# Mutating a minibinder against a putative pterin-4-alpha-carbinolamine dehydratase

The target is a putative bacterial pterin-4-alpha-carbinolamine dehydratase.

Target sequence: MEKLNQQEIQAKMTELDPSWIIFGKFLHRELLFKNFVEAFSFITAVALLAEKANHHPNWNNAYNKVVIALSTHDADGITTKDFDLAKAIDKTALKYV

Starting binder sequence: DEYERLLEQVLEAFEIVMRYFDGGEFFSENGFSSEEELLEYILNNPELMDKLMDIVKEFFENQ

The two are predicted to dock like this:
């Protein structure tokens, strides 16, 4: 899987929730939930999607806060796999708007 | 039957989540001393258990 160039990334960023940013070699999004119950529920839903896609985020959770960073290690950058998972994350997050 | 099936699927999802957060940092940052303590919290928290069952039900129905 080849990493995307800057122009390809910028075009695909328009397809994502506006809170996604480029941070180094990562797509990066911070999500704040009502409480730990909501955050952990979200994490569980995303973990199932990531397992199905065989593409795993770098992420952390502290109580109501979830930080997600997506990159493709073997490509040393951002690929379509990262954007595909980001879209699934956005769809999942809408349940908590 | 359906409850037992959903519970089994929640436990499978929990094992998947634990693979992502298998370092001690996740547990201590969320006020847990271990994976077992988090699982006990889930099993004794009806609100969380209900949400997790809804998640696994929707996920596996849309496979």
């Amino acid at each position: 899987m080849e990493k995307l160039n800057q122009q390809e990334i910028q075009a695909k960023m328009t397809e994502l929730d506006p809170s996604w940013i480029i941070f180094g070699k990562f797509l990066h999004r911070e999500l704040l939930f009502k409480n730990f119950v909501e955050a952990f529920s979200f994490i569980t839903a995303v973990a199932l999607l990531a397992e199905k896609a065989n593409h795993h985020p770098n992420w952390n959770n502290a109580y109501n806060k979830v930080v997600i960073a997506l990159s493709t290690h073997d490509a040393d950058g951002i690929t379509t796999k990262d954007f595909d998972l980001a879209k699934a994350i956005d769809k999942t997050a809408l349940k908590y708007v | 039957d359906e409850y037992e099936r959903l519970l089994e699927q929640v436990l499978e999802a929990f094992e998947i989540v634990m693979r992502y957060f298998d370092g001690g940092e996740f547990f201590s940052e969320n006020g847990f001393s271990s994976e077992e303590e988090l699982l006990e919290y889930i099993l004794n928290n009806p609100e969380l258990m209900d949400k997790l069952m809804d998640i696994v039900k929707e996920f596996f129905e849309n496979q």

All structures here are modeled, and every effect on binding is a prediction rather than a measurement.

## Trial 1: E29→P

The starting binder is the first template. Its E29, in helix 2, only grazes target N61, A62 and Y63. For the E29→P variant, predicted binding strength holds about steady, and the template is unchanged.

Proline rests against target A62. Binder F26 gains contact with target F36, while binder N30 loses its packing against target N61. These shifts may cancel out.

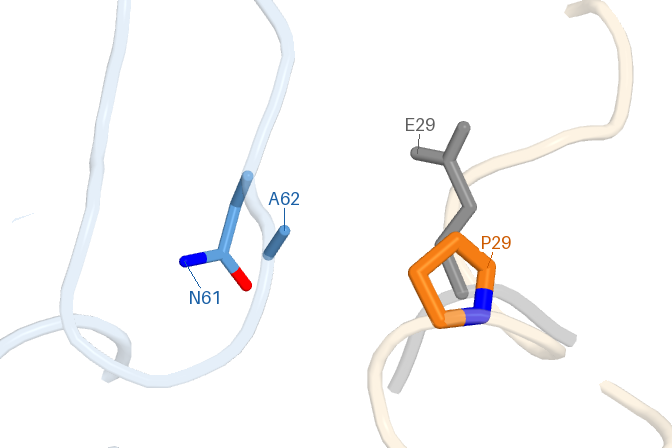
E29→P, with the old side chain in gray, the new one in orange, and target N61 and A62 in blue. Dashes in these pictures mark polar contacts in a single prediction; the text goes by what most predictions agree on, which may be fewer bonds.

## Trial 2: A13→Y

Binder A13, in helix 1, sits against target L48. The A13→Y variant shows greatly reduced predicted binding and is dropped.

Tyrosine still meets target L48, but binder I16 loses target A47. The ring is probably too large for a space that suits a methyl group.

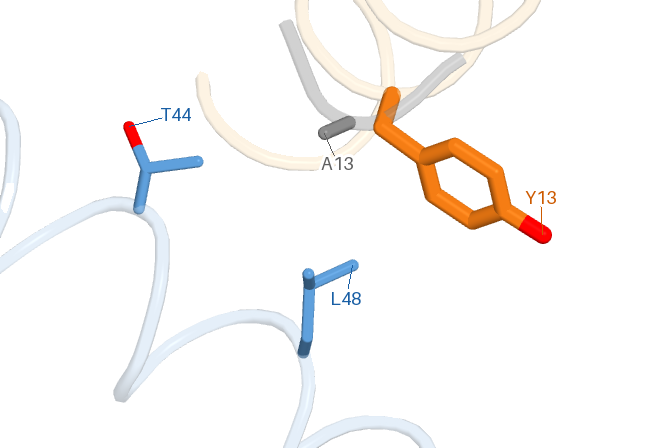
A13→Y beside target T44 and L48.

## Trial 3: K51→R

Binder K51, in helix 4, contacts target V37 and S41 and forms a salt bridge with target E38. Predicted binding after K51→R is on par with that of the template, which stays.

Arginine keeps the salt bridge and the S41 contact but loses V37. One long, positive side chain appears to serve about as well as the other.

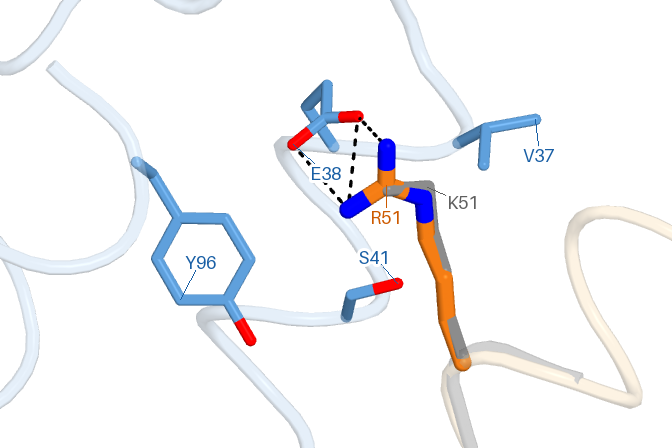
K51→R with target V37, E38, S41 and Y96.

## Trial 4: K51→L

The same binder lysine, lying against target V37 and S41 and paired with target E38, now becomes leucine. K51→L is predicted to make the binder more potent at binding, and this variant becomes the template.

Leucine retains only target S41, which binder L52 now also reaches. The salt bridge disappears, as does the packing of binder N30 against target N61, but binder E47 no longer lies near the like-charged target E38. Nonpolar packing and reduced repulsion may outweigh the lost ion pair.

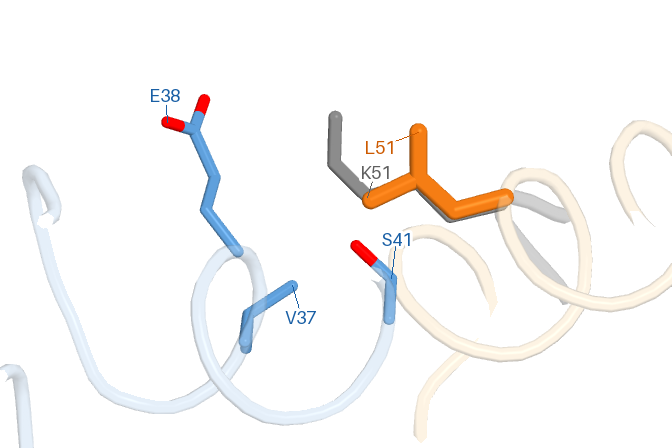
K51→L with target V37, E38 and S41.

## Trial 5: Y20→Q and F21→M

Binder Y20, in helix 1, contacts target A47, H56, P57 and W59 and hydrogen-bonds to E51 and H56. Binder F21, in the following loop, meets target I43, W59 and N60. Together, Y20→Q and F21→M are predicted to leave binding about unchanged, and neither is kept.

Glutamine contacts target A47 and H56 and hydrogen-bonds to E51, the A47 backbone and, through its own backbone, W59. Methionine keeps the phenylalanine's partners and adds target N61, against which binder N30 settles again. The new interactions may offset the loss of the aromatic rings.

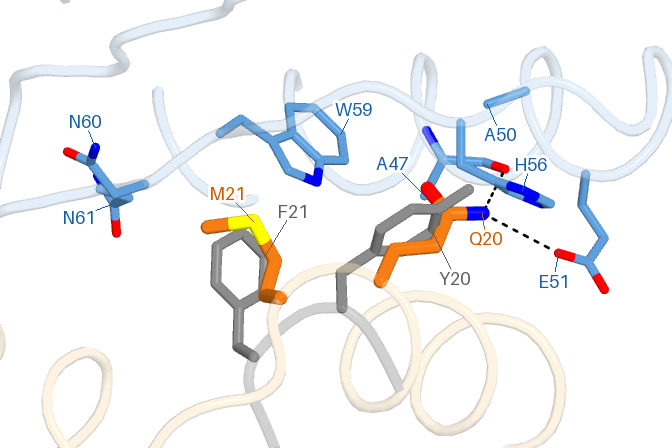
Y20→Q and F21→M with target A47, E51, H56, W59, N60 and N61.

## Trial 6: N44→S

Binder N44, in helix 3, has no lasting contact with the target. For the N44→S variant, computed binding strength stays about level, so the template stands.

Serine also makes no stable contact, which probably explains the tolerance. Binder N30 regains packing against target N61 without evident benefit.

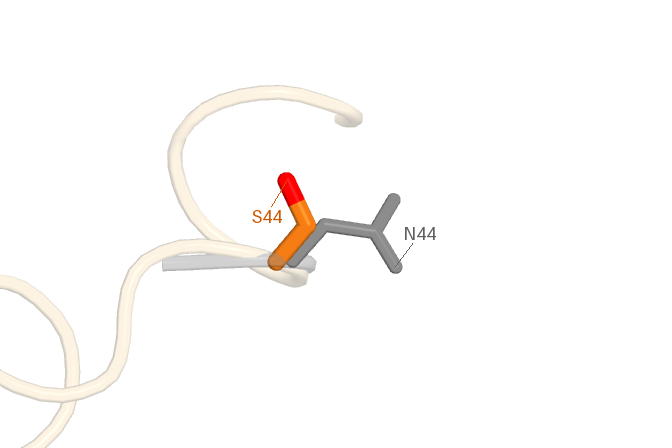
N44→S, with no target residue near enough to be drawn.

## Trial 7: I55→V

Binder I55, in helix 4, lies against target S41 and A45. The I55→V variant shows essentially unchanged predicted binding and is not adopted.

Valine contacts target T44 and A45. Binder Q63 gains a hydrogen bond to target K52, while binder L48 loses target F40. Either branched, nonpolar side chain seems to fit this patch of small target residues.

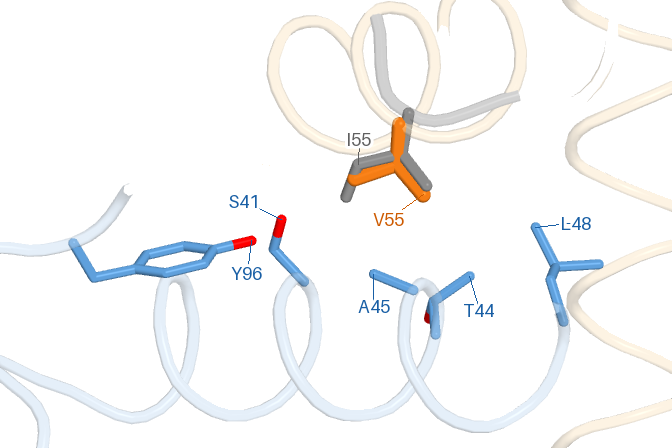
I55→V with target S41, T44, A45, L48 and Y96.

## Trial 8: Y41→E

Binder Y41, in helix 3, leans on target F36. Predicted binding after Y41→E is worse than that of the template, so tyrosine stays.

Glutamate finds no steady partner, and binder M18 loses target F40, although binder Y20 and N30 gain packing against target A50 and N61, respectively. A charged side chain is probably a poor substitute for a ring covering the nonpolar F36.

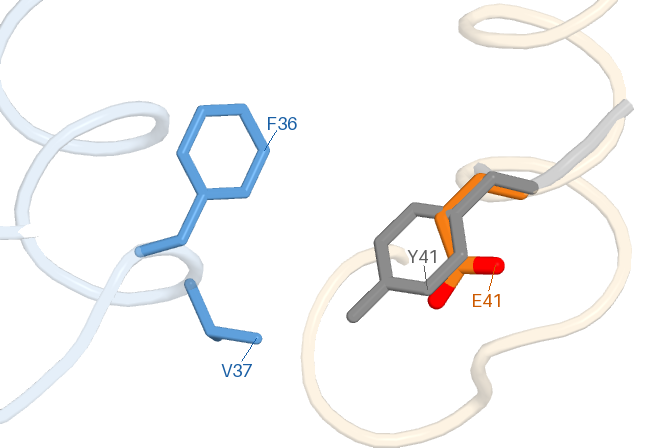
Y41→E with target F36 and V37.

## Trial 9: N62→K

Binder N62, in helix 4, just brushes target K52. N62→K is predicted to render the binder less potent at binding and is discarded.

The new lysine has no persistent target contact. Repulsion from target K52 is conceivable, but the contacts do not explain the loss.

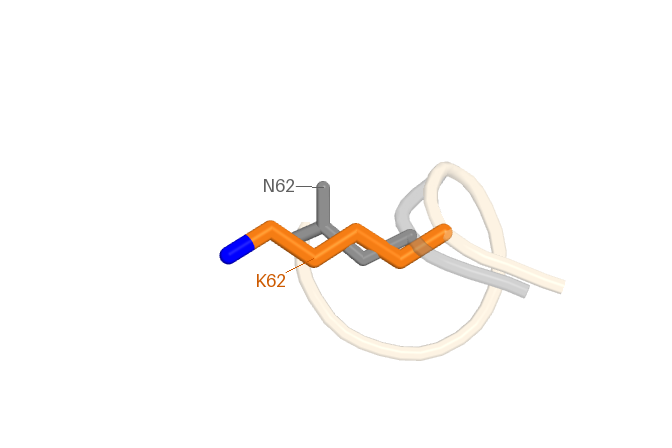
N62→K, with no target residue close enough to appear.

## Trial 10: E29→H and L52→V

Binder E29, in helix 2, skims target N61, A62 and Y63, while binder L52, in helix 4, rests on target S41 and T44. Together, E29→H and L52→V are predicted to weaken binding sharply, and the template stays.

Histidine remains as peripheral as glutamate. Valine loses S41 and hardly reaches T44, while binder Y20 gains a hydrogen bond to the target E51 backbone. Lost packing at position 52 is a plausible cause, though neither mutation is tested alone.

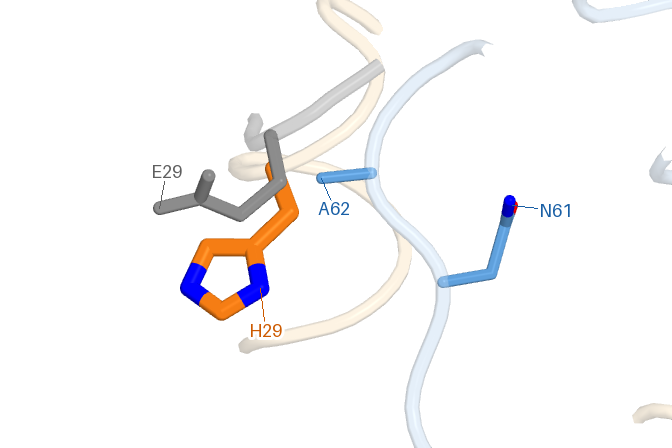
E29→H with target N61 and A62.

## Trial 11: L38→I and V56→T

Binder L38, in helix 3, contacts target F36 and F40, and binder V56, in helix 4, grazes target L48. For the variant with L38→I and V56→T, predicted binding strength shrinks, and both are dropped.

Isoleucine keeps only F40, and threonine stays at the margin of target L48. Binder F14 loses target F40 and binder V17 loses target I43, although binder Y20 gains a hydrogen bond to the target E51 backbone. Looser hydrophobic packing may be responsible, but the mutations' effects cannot be separated.

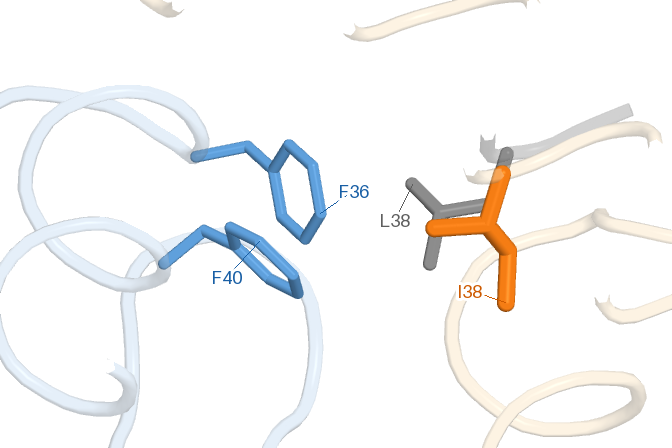
L38→I with target F36 and F40.

## Trial 12: Y20→Q and I42→V

Binder Y20 lies against target A47, H56, P57 and W59, with hydrogen bonds to E51 and H56. Binder I42, in helix 3, contacts target F40. The variant with Y20→Q and I42→V shows improved predicted binding and becomes the template, retaining K51→L.

Glutamine contacts target A47, H56 and W59, hydrogen-bonds to the A47 backbone, and uses its own backbone to bond with W59. Valine only brushes F40, and binder N30 regains packing against target N61. Glutamine's hydrogen bonds and extra room near F40 may work together. Y20→Q brings no net gain alongside F21→M in trial 5, and neither mutation here can take sole credit.

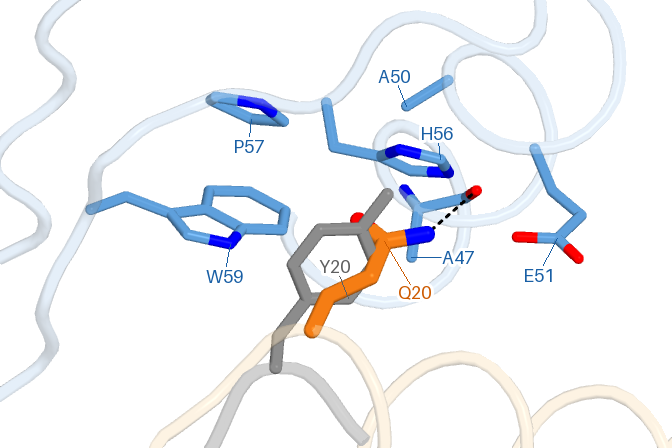
Y20→Q with target A47, A50, E51, H56, P57 and W59.

## Trial 13: V42→F

Binder V42 makes only marginal contact with target F40. Predicted binding after V42→F is far worse than that of the template, so valine stays.

The new ring and binder L52 both gain packing against target F40, but binder F14 and L38 lose theirs. The bulky side chain probably displaces neighbors that cover F40 more effectively.

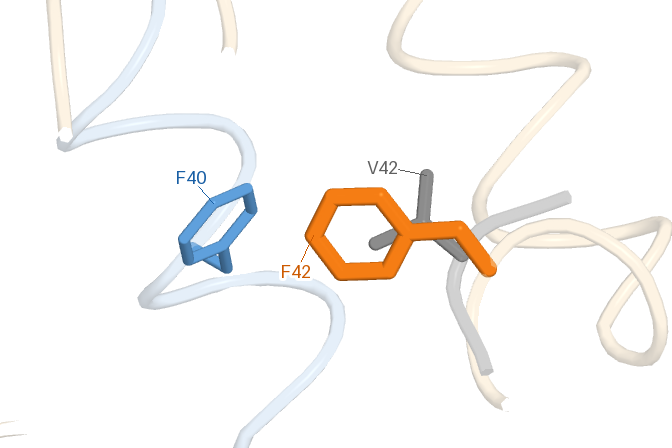
V42→F beside target F40.

## Trial 14: N45→Y and L48→W

Binder N45, in a loop, skims target V37, and binder L48, in helix 4, contacts target V37 and F40. N45→Y with L48→W is expected to make the binder far less potent at binding, and the pair is rejected.

Tyrosine has no stable target contact. Tryptophan reaches target F36 as well as V37 and F40, but binder N30, Y41 and E47 lose packing against target N61, F36 and V37, respectively. Crowding by tryptophan is plausible, though the tyrosine may also contribute.

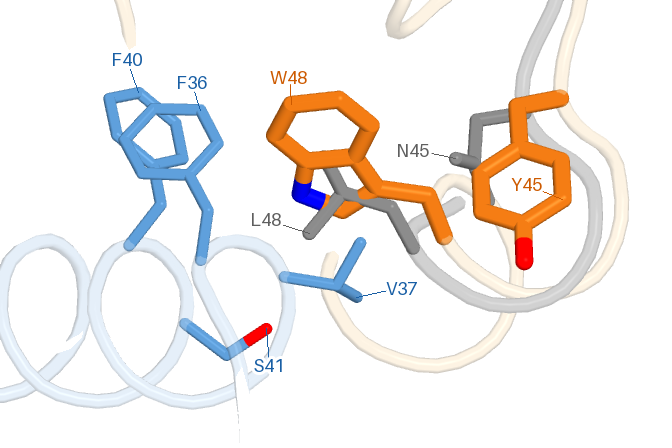
L48→W and N45→Y with target F36, V37, F40 and S41.

## Trial 15: F21→M and L38→F

Binder loop residue F21 meets target I43, W59 and N60, while binder L38, in helix 3, meets target F36 and F40. Together, F21→M and L38→F are predicted to weaken binding, and neither is carried forward.

Both new side chains keep those partners, and binder Q20 gains a hydrogen bond to target E51. However, binder F14, V17 and N30 lose packing against target F40, I43 and N61, respectively. A ring at position 38 may disturb its neighbors, but this pair does not isolate it.

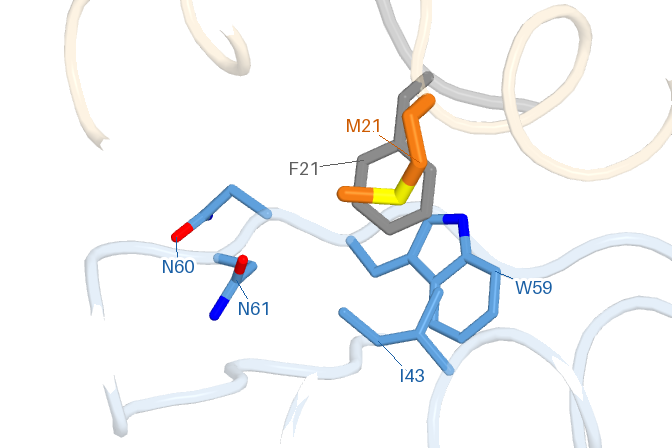
F21→M with target I43, W59, N60 and N61.

## Trial 16: F21→Y and V42→E

Binder F21 rests against target I43, W59 and N60, and binder V42 lies at the edge of target F40. For the variant with F21→Y and V42→E, predicted binding strength falls steeply, and the template stands.

The variant cannot be placed reliably on the target, so its contacts are unknown. Adding a hydroxyl and a charge near nonpolar surfaces could be costly, and either mutation may be responsible.

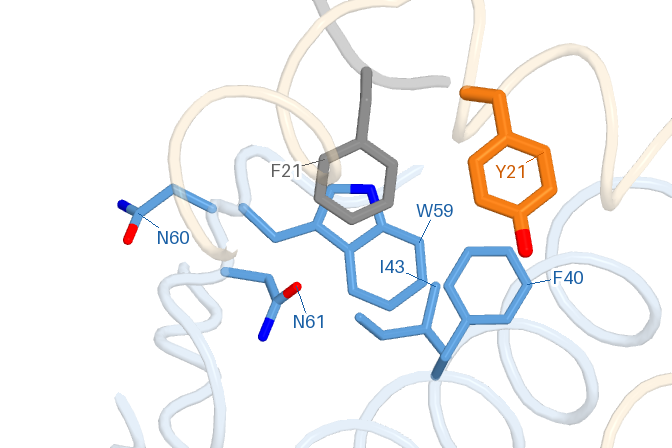
F21→Y, with the variant laid onto the template's pose, near target F40, I43, W59, N60 and N61.

## Trial 17: N30→Q

Binder N30, in helix 2, contacts target F36 and N61 and hydrogen-bonds to the N61 side chain and the backbones of N61 and Y63. The N30→Q variant shows reduced predicted binding and is dropped.

Glutamine keeps the F36 contact and the Y63 bond but loses its interactions with N61. The extra methylene probably moves the amide out of register with these partners.

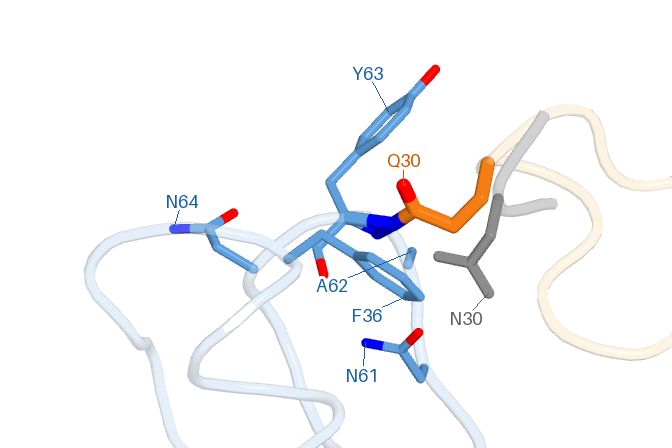
N30→Q with target F36, N61, A62, Y63 and N64.

## Trial 18: N44→S

Binder N44, in helix 3, still lacks a steady target partner in the current template. Predicted binding after N44→S is about equal to that of the template, which is retained.

Serine likewise forms no lasting contact. As in trial 6, the position appears to lie outside the interface.

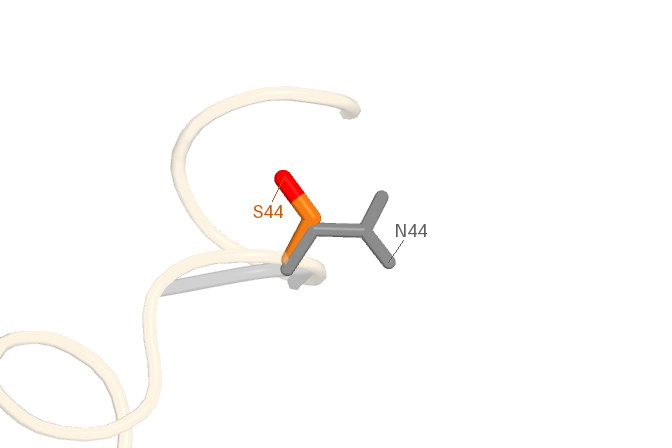
N44→S, with no target residue within drawing range.

## The final design and what the target favors

The best design comes from trial 12. It carries Y20→Q, I42→V and K51→L, has a confidently modeled interface, and is predicted to bind better than the starting binder.

Final binder sequence: DEYERLLEQVLEAFEIVMRQFDGGEFFSENGFSSEEELLEYVLNNPELMDLLMDIVKEFFENQ

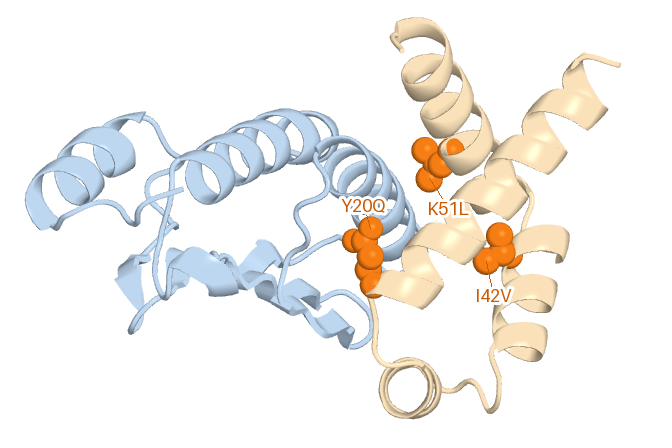
The final complex, with the target in pale blue, the binder in pale orange, and the side chains changed by Y20→Q, I42→V and K51→L as orange spheres.

The predictions favor a closely fitted nonpolar cover over target F36, V37, F40 and I43, supplied by binder F14, V17, F21, F26, F32, L38, Y41 and L48. Binder L51, L52 and I55 extend it across target S41, T44 and A45, while binder A13 and F59 meet target L48. Leucine is preferred to lysine or arginine at binder position 51, and isoleucine or valine serves at 55.

Around this core, the predictions favor well-placed polar groups: asparagine at binder position 30 to bond with target N61 and Y63, and glutamine at 20, when paired with valine at 42, to bond with target A47 and W59. Binder R19 and E58 form salt bridges with target E51 and K95, though their value is untested.

The models argue against large rings at binder positions 13 and 42, glutamate at 41, a longer amide at 30 and lysine at 62. They also suggest keeping the binder's leucines at 38, 48 and 52, although that evidence comes only from paired mutations.